# A nanobody against an anti-sigma factor antagonist

The binder covers a patch of two helices and their adjoining loops on an anti-sigma factor antagonist from Streptosporangiales. This surface mixes hydrophobic side chains with charged residues and exposed backbone. Every structure and every effect on binding described here is predicted by computation, not measured.

Target sequence: MRLDCRRLADGVVIGVAGELDASSADDLETYVGRVWQPGRPLILDLGGLTFMDSTGLHVLLRVHGEVRRQGGRLHLAAVQDLPARLLQITEVWDALSIHPSAEAAIANLSEPPPPRLRRLMGERPPERR

Starting nanobody (VHH): EVQLVESGGGVVQPGGSLRLSCAASGFTFSDNPMYWYRQAAGIERELIAAIDTDGNTEYVDSVKGRFTISRDNSENTMYLQMNSLRAEDTGLYYCATKDPLRPGSLFMYWGQGTLVTVSS

In silico complex, binder last:
Amino acid sequence: MRLDCRRLADGVVIGVAGELDASSADDLETYVGRVWQPGRPLILDLGGLTFMDSTGLHVLLRVHGEVRRQGGRLHLAAVQDLPARLLQITEVWDALSIHPSAEAAIANLSEPPPPRLRRLMGERPPERR
Amino acid sequence: EVQLVESGGGVVQPGGSLRLSCAASGFTFSDNPMYWYRQAAGIERELIAAIDTDGNTEYVDSVKGRFTISRDNSENTMYLQMNSLRAEDTGLYYCATKDPLRPGSLFMYWGQGTLVTVSS
Repeated sequence: MRLDCRRLADGVVIGVAGELDASSADDLETYVGRVWQPGRPLILDLGGLTFMDSTGLHVLLRVHGEVRRQGGRLHLAAVQDLPARLLQITEVWDALSIHPSAEAAIANLSEPPPPRLRRLMGERPPERR
Repeated sequence: EVQLVESGGGVVQPGGSLRLSCAASGFTFSDNPMYWYRQAAGIERELIAAIDTDGNTEYVDSVKGRFTISRDNSENTMYLQMNSLRAEDTGLYYCATKDPLRPGSLFMYWGQGTLVTVSS
């Protein structure tokens, strides 16, 4: 697994390439801890991520929870077919902020969050699995 | 054991001032960046101020110019001076640091919080 970092004015983009599994999952978490600052957005560009197993997913969800607890927000970008299927089958897709590209995720950082009282809780995509 | 204990919260009028303290123990305080967070009722916890090991500070826009974070490494204590307080500053204030026992860890230690109430 290869990791790279691009710093933004407010946050970081981490490029993830290769496979996210038991052999690489701790490296991702450690890398995030080194380069991401509390309270800032974190974008994972998954355009080079070709495979993710359940161990990789567990670490991704742990990063998501801890980033949120520290006042940031996790965004995923460019999720490929096999990792996307795992996110969909495990029903975590809708809990994550997912974008078609890193540039789309960056543009989303400027948008206001949805109103809490009027949260768009739209039905899960009922027939698209 | 890593411990963070906040103090100095209380009830204050709009336009008033408070000074919060965070007493730290169980780690080398001077080697760790320190953070202040706040949580208003019904809202997620937000980072409001940070101070690094060199004394460089950062603030969110809503508190910049009114709040000052500082540290005293000889007393293992971080401070938050809050001036020109507003009703929207009401909340539970936490100090935090990255896990000092596991370098590169994503996780943080948190204090239990001190309550600040700004009301007429």

Each chain is numbered sequentially. At the start, the binder's CDR3 sets Leu106 between the helices, while its Tyr35, Lys98 and Met108 gather around target Pro38. From the framework, Tyr37 hydrogen-bonds to the backbone of target Gln70, and Glu44 forms a salt bridge with target Arg68. Each mutant is made from and compared with the template, the best design so far.

## CDR2 and the base of CDR3

Changing glutamate 58 to aspartate leaves predicted affinity about the same. The pose shifts, but the shorter acid keeps the salt bridge to target Arg40, so the extra reach seems unnecessary. The starting design remains the template.

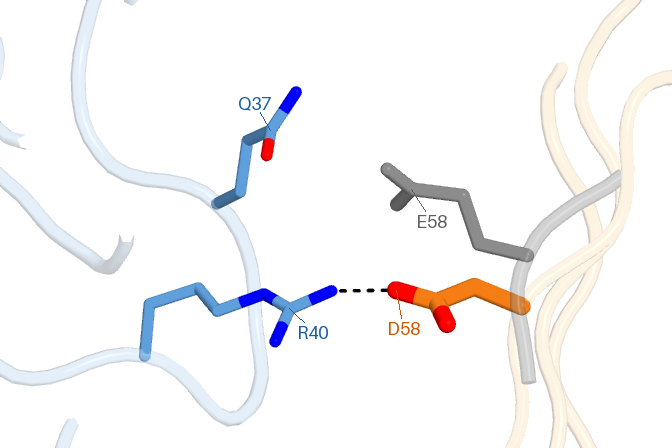
Glutamate 58 to aspartate, with the old side chain in gray, the new one in orange, and target Gln37 and Arg40 in blue. Here and below, any dashes link polar atoms that lie close in one sampled model; only those that persist from model to model count as bonds in the text.

With lysine 98 to arginine, predicted affinity increases. Lysine lies against target Pro38 and hydrogen-bonds to the backbone of Gly33. Arginine keeps both contacts, rests against target Trp36, and adds hydrogen bonds to that residue's backbone and to Gln70. Its broad guanidinium group probably bridges acceptors that lysine cannot reach at once in this pose. This mutant becomes the template.

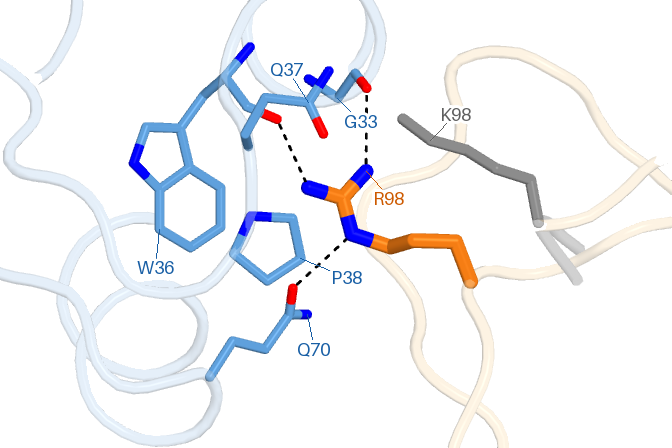
Lysine 98 to arginine, among target Gly33, Trp36, Pro38 and Gln70.

## The CDR3 tip and the helices

Serine 105 to threonine is expected to hurt. Serine only grazes target Gly33, whereas threonine leans on Glu29 in a shifted pose, and binder Arg98 loses its hydrogen bonds to the target backbone. The branched side chain may displace the loop, and it is not kept.

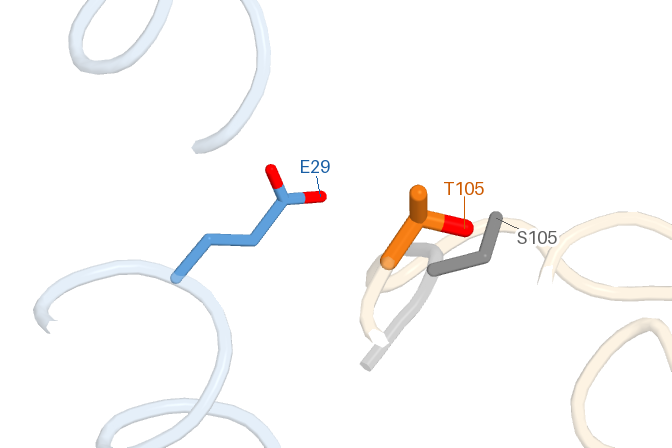
Serine 105 to threonine beside target Glu29, with the old binder superposed on the new pose.

Combining glycine 104 to proline with leucine 106 to phenylalanine makes little difference to predicted affinity. Position 104 stays at the margin. Leucine nestles among target Glu29, Val32, Gly33, Trp36, Val63 and Glu66, and phenylalanine fills much the same space, trading Glu29 for Val67. This largely hydrophobic site seems to accept either large nonpolar side chain. The template stands.

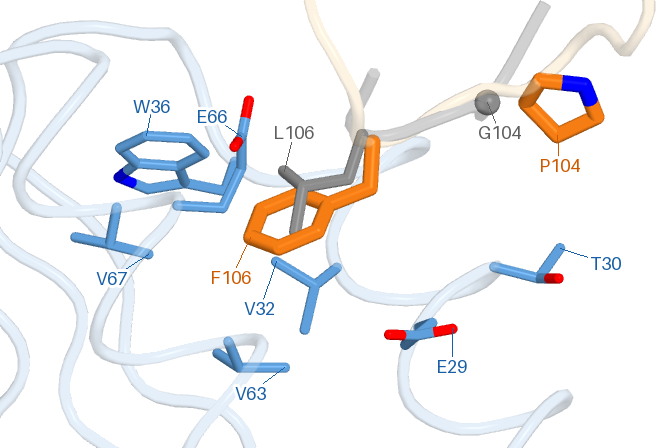
Glycine 104 to proline and leucine 106 to phenylalanine, near target Thr30, Trp36, Val63 and Val67.

With glycine 104 to threonine and leucine 106 to serine, predicted affinity decreases sharply. The mutant cannot be placed reliably on the target and is dropped. A small, polar serine would plausibly leave leucine's site unfilled, although threonine may share the blame.

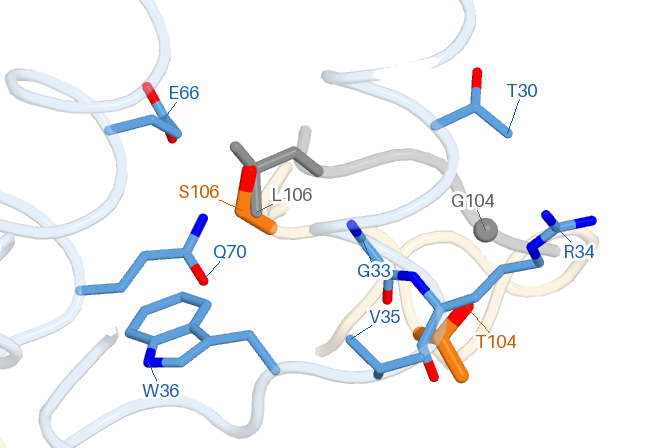
Glycine 104 to threonine and leucine 106 to serine, superposed on the template's pose near target Gly33, Trp36 and Glu66.

## Around target Pro38 and Gln70

Glutamate 58 to glycine, leucine 101 to arginine and methionine 108 to glutamine are together expected to hurt. Methionine lies against target Pro38 and Gln70, but the more polar glutamine keeps only Gln70, and binder Arg98 loses some of its hold on target Trp36 and Gln70. Glycine gives up a faint contact with target Arg40, while neither residue at 101 steadily meets the target. Lost packing around Pro38 is a likely cause, though no edit is isolated and none is kept.

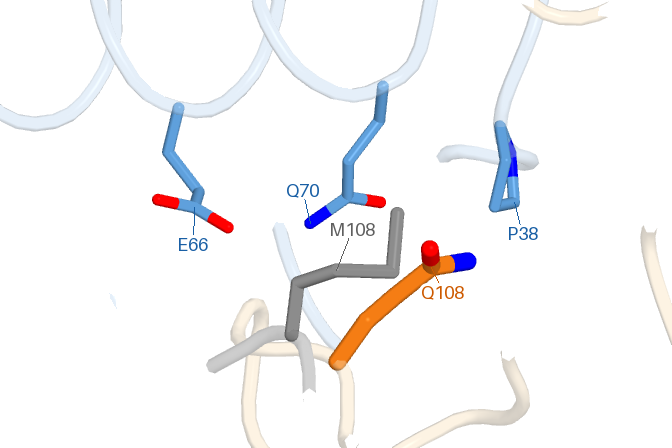
Methionine 108 to glutamine, with target Pro38, Glu66 and Gln70.

After tyrosine 59 to lysine, leucine 106 to histidine and phenylalanine 107 to valine, the modelled interface deteriorates severely. No dependable pose emerges, and the template stays. In the template, Tyr59 has no steady target contact and Phe107 only brushes target Gln70, so suspicion falls mainly on placing polar histidine in leucine's hydrophobic site.

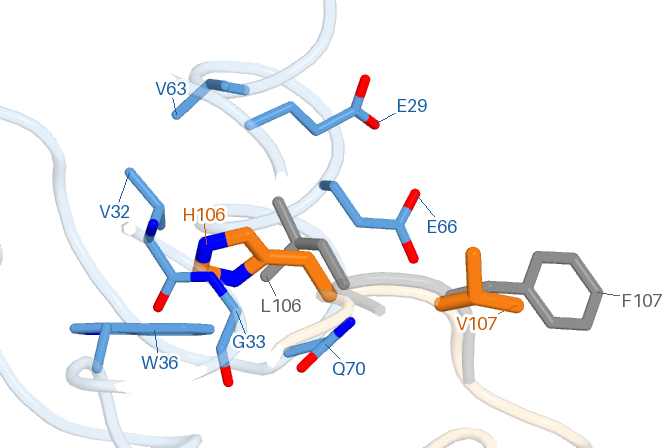
Leucine 106 to histidine and phenylalanine 107 to valine, superposed on the template's pose near target Trp36, Val63 and Gln70.

A mutant carrying tyrosine 35 to tryptophan, threonine 57 to lysine and arginine 98 to isoleucine shows a large decrease in predicted affinity. Its pose is uncertain, and it is set aside. Binder Thr57 has no steady contact to lose, but isoleucine cannot supply arginine's hydrogen bonds, and tryptophan may crowd target Pro38 where tyrosine fits.

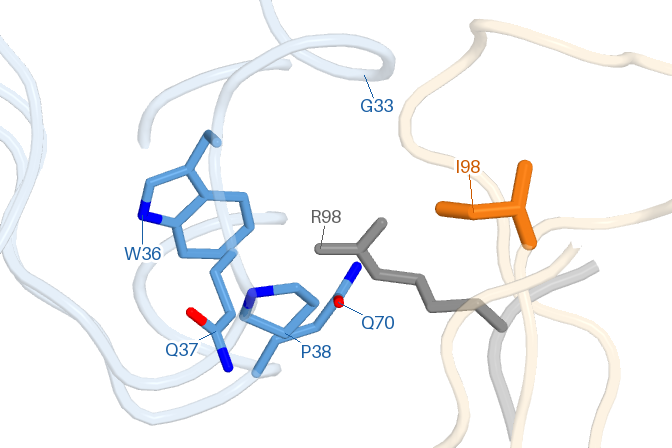
Arginine 98 to isoleucine, with target Gly33, Trp36, Pro38 and Gln70.

Arginine 98 to proline, on its own, is expected to hurt. The pose moves, and proline makes no lasting contact where arginine engages target Gly33, Trp36, Pro38 and Gln70. This suggests that the position needs a long hydrogen-bond donor, and the template keeps arginine.

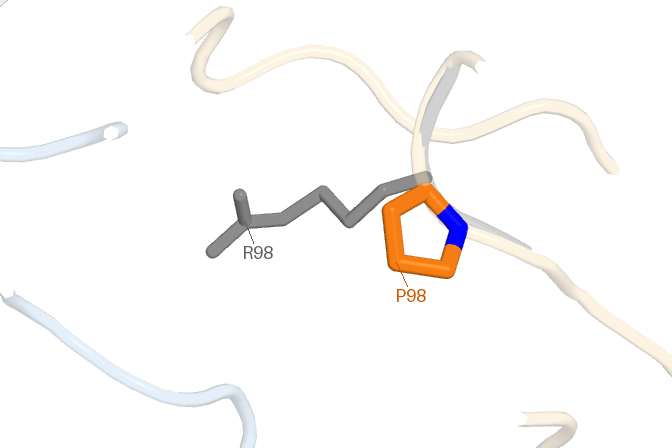
Arginine 98 to proline, with the old binder superposed on the new pose.

With tyrosine 35 to threonine, tyrosine 59 to phenylalanine and glycine 104 to arginine, the modelled interface deteriorates greatly. There is no trustworthy pose to inspect. Threonine may be too short to reach target Pro38, or arginine too bulky where glycine skims the helix at target Thr30 and Arg34. The edits are discarded.

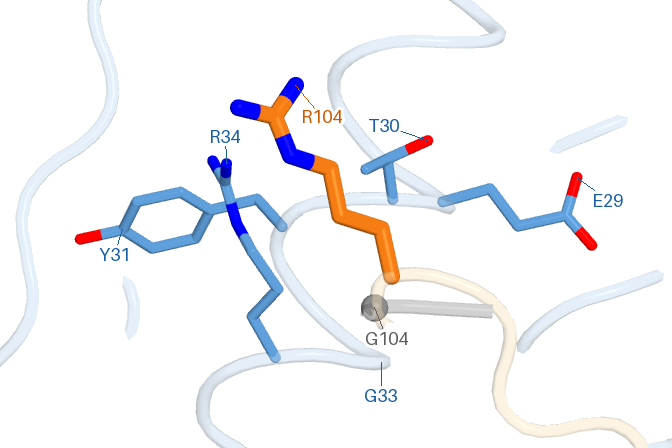
Glycine 104 to arginine, superposed on the template's pose near target Glu29, Thr30 and Arg34.

Pairing glycine 104 to serine with methionine 108 to leucine decreases predicted affinity. Serine makes the same glancing contacts as glycine, while leucine keeps target Gln70 but loses Pro38. Glutamine loses the same contact, hinting that methionine's long, flexible shape matters beyond its hydrophobicity. The template is unchanged.

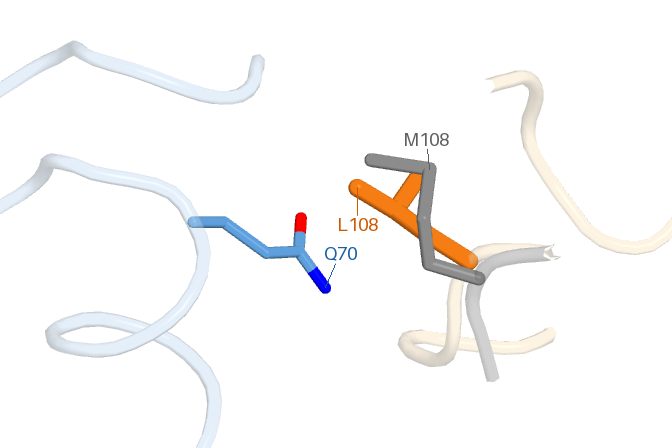
Methionine 108 to leucine beside target Gln70, with the old binder superposed on the new pose.

## The rim and the CDR3 loop

When proline 33 to tryptophan, glutamate 58 to asparagine and serine 105 to glycine come together, the modelled interface improves. In CDR1, tryptophan reaches target Gln37, where proline has no steady contact. Asparagine still just brushes target Arg40, and glycine does the same at target Gly33. The pose shifts, and binder Met108 gains a backbone hydrogen bond to target Glu66. Added packing and a more pliable CDR3 could both contribute, but the credit cannot be divided. All three edits enter the template.

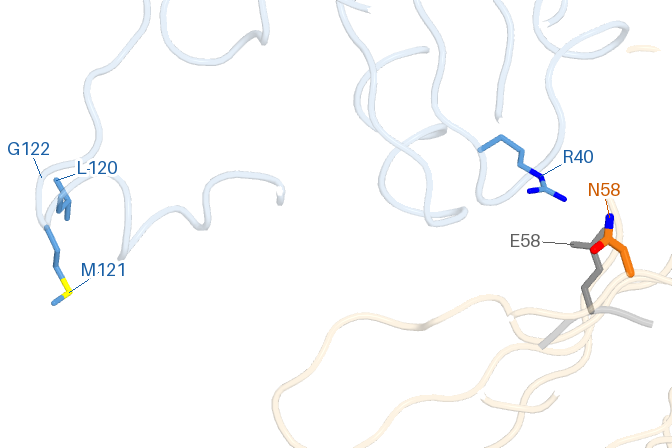
Glutamate 58 to asparagine, with target Arg40, Leu120, Met121 and Gly122.

Arginine 98 to lysine with leucine 101 to arginine increases predicted affinity. The contacts do not explain why. In a shifted pose, lysine keeps target Pro38 and the hydrogen bond to Gln70 but gives up arginine's bonds to the target backbone. Binder Leu106 loses target Val32 and Gly33, and position 101 still has no steady partner. The choice between lysine and arginine may depend on the surrounding sequence, or binder Arg101 may act indirectly. This mutant becomes the template.

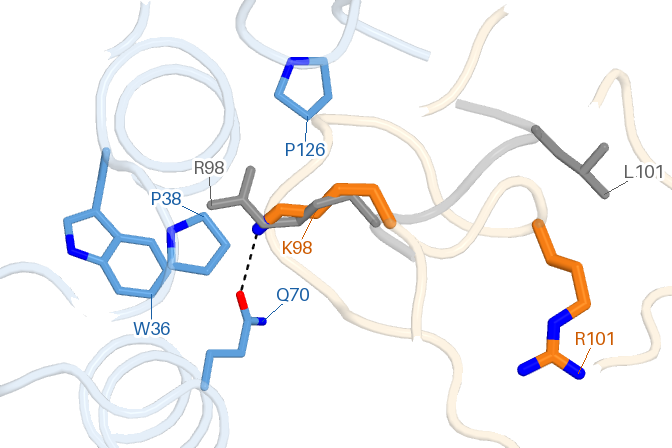
Arginine 98 to lysine and leucine 101 to arginine near target Trp36, Pro38 and Gln70, with the old binder superposed on the new pose.

Lysine 98 to asparagine with glycine 104 to alanine is expected to hurt badly. The binder's placement becomes unreliable, and neither edit is kept. Asparagine is probably too short to take over lysine's contacts with target Pro38 and Gln70, and alanine could disturb the loop's close approach to the helix.

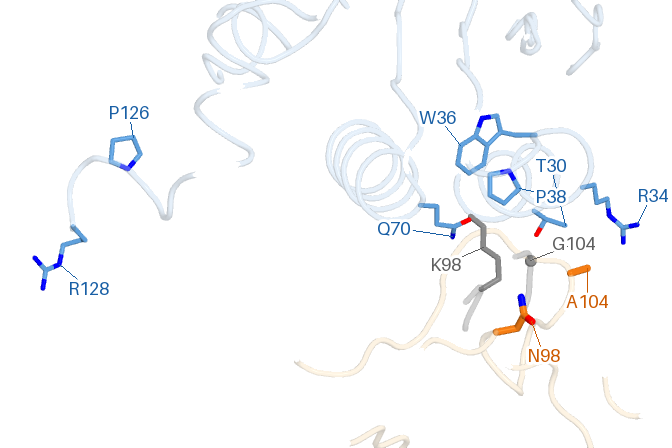
Lysine 98 to asparagine and glycine 104 to alanine, with target Thr30, Arg34, Pro38 and Gln70.

For tryptophan 33 to tyrosine, asparagine 58 to glycine and lysine 98 to arginine, predicted affinity decreases steeply. No convincing pose remains. In the template, Trp33 now only grazes target Gln37, but Asn58 rests against target Arg119 and hydrogen-bonds to its backbone. Removing that side chain may be costly, though the other edits cannot be cleared. The template stays.

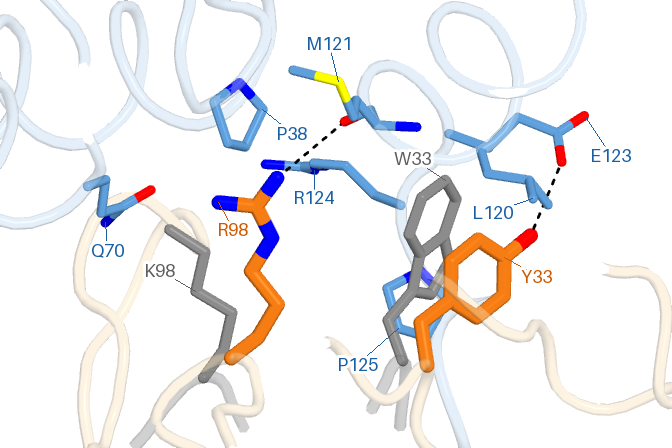
Tryptophan 33 to tyrosine and lysine 98 to arginine, with target Pro38, Gln70, Leu120 and Met121.

Aspartate 54 to leucine with proline 103 to arginine leaves predicted affinity essentially unchanged. Although the pose shifts, neither position holds a steady target contact before or after, which may explain the tolerance. These edits are not carried forward.

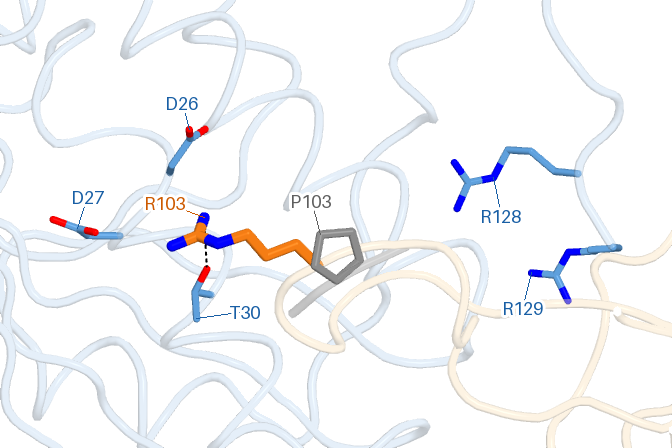
Proline 103 to arginine, with target Asp26, Asp27, Thr30, Arg128 and Arg129.

## The whole interface

The best design differs from the start by proline 33 to tryptophan, glutamate 58 to asparagine, leucine 101 to arginine and serine 105 to glycine, with lysine restored at 98. Its predicted affinity is far higher than the starting design's, and its interface is modelled with confidence.

Final nanobody: EVQLVESGGGVVQPGGSLRLSCAASGFTFSDNWMYWYRQAAGIERELIAAIDTDGNTNYVDSVKGRFTISRDNSENTMYLQMNSLRAEDTGLYYCATKDPRRPGGLFMYWGQGTLVTVSS

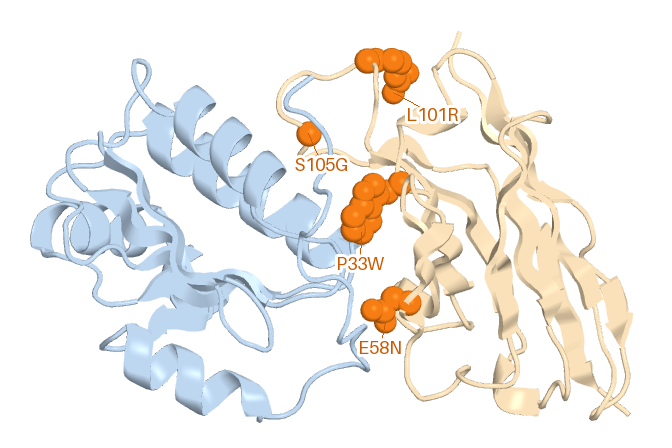
The final complex, with the target in pale blue, the binder in pale orange and side chains that differ from the start as orange spheres.

The predictions favor a large hydrophobic residue at binder position 106, leucine or phenylalanine, against target Trp36 and Val63, with binder Phe107 alongside. Around target Pro38 and Gln70, they favor a long, positively charged donor at 98, flanked by binder Tyr35 and Met108. Binder Tyr37 and Glu44 supply framework contacts that no edit tests, and Asn58 adds a hydrogen bond at the rim.

The modelled CDR3 tip does best with small residues at 104 and 105, although proline at 104 is tolerated alongside Phe106. The predictions argue against threonine at 105 and proline at 98. On the less direct evidence of combined edits, they also disfavor polar residues at 106, other short or nonpolar side chains at 98, and replacing Tyr35 or Met108.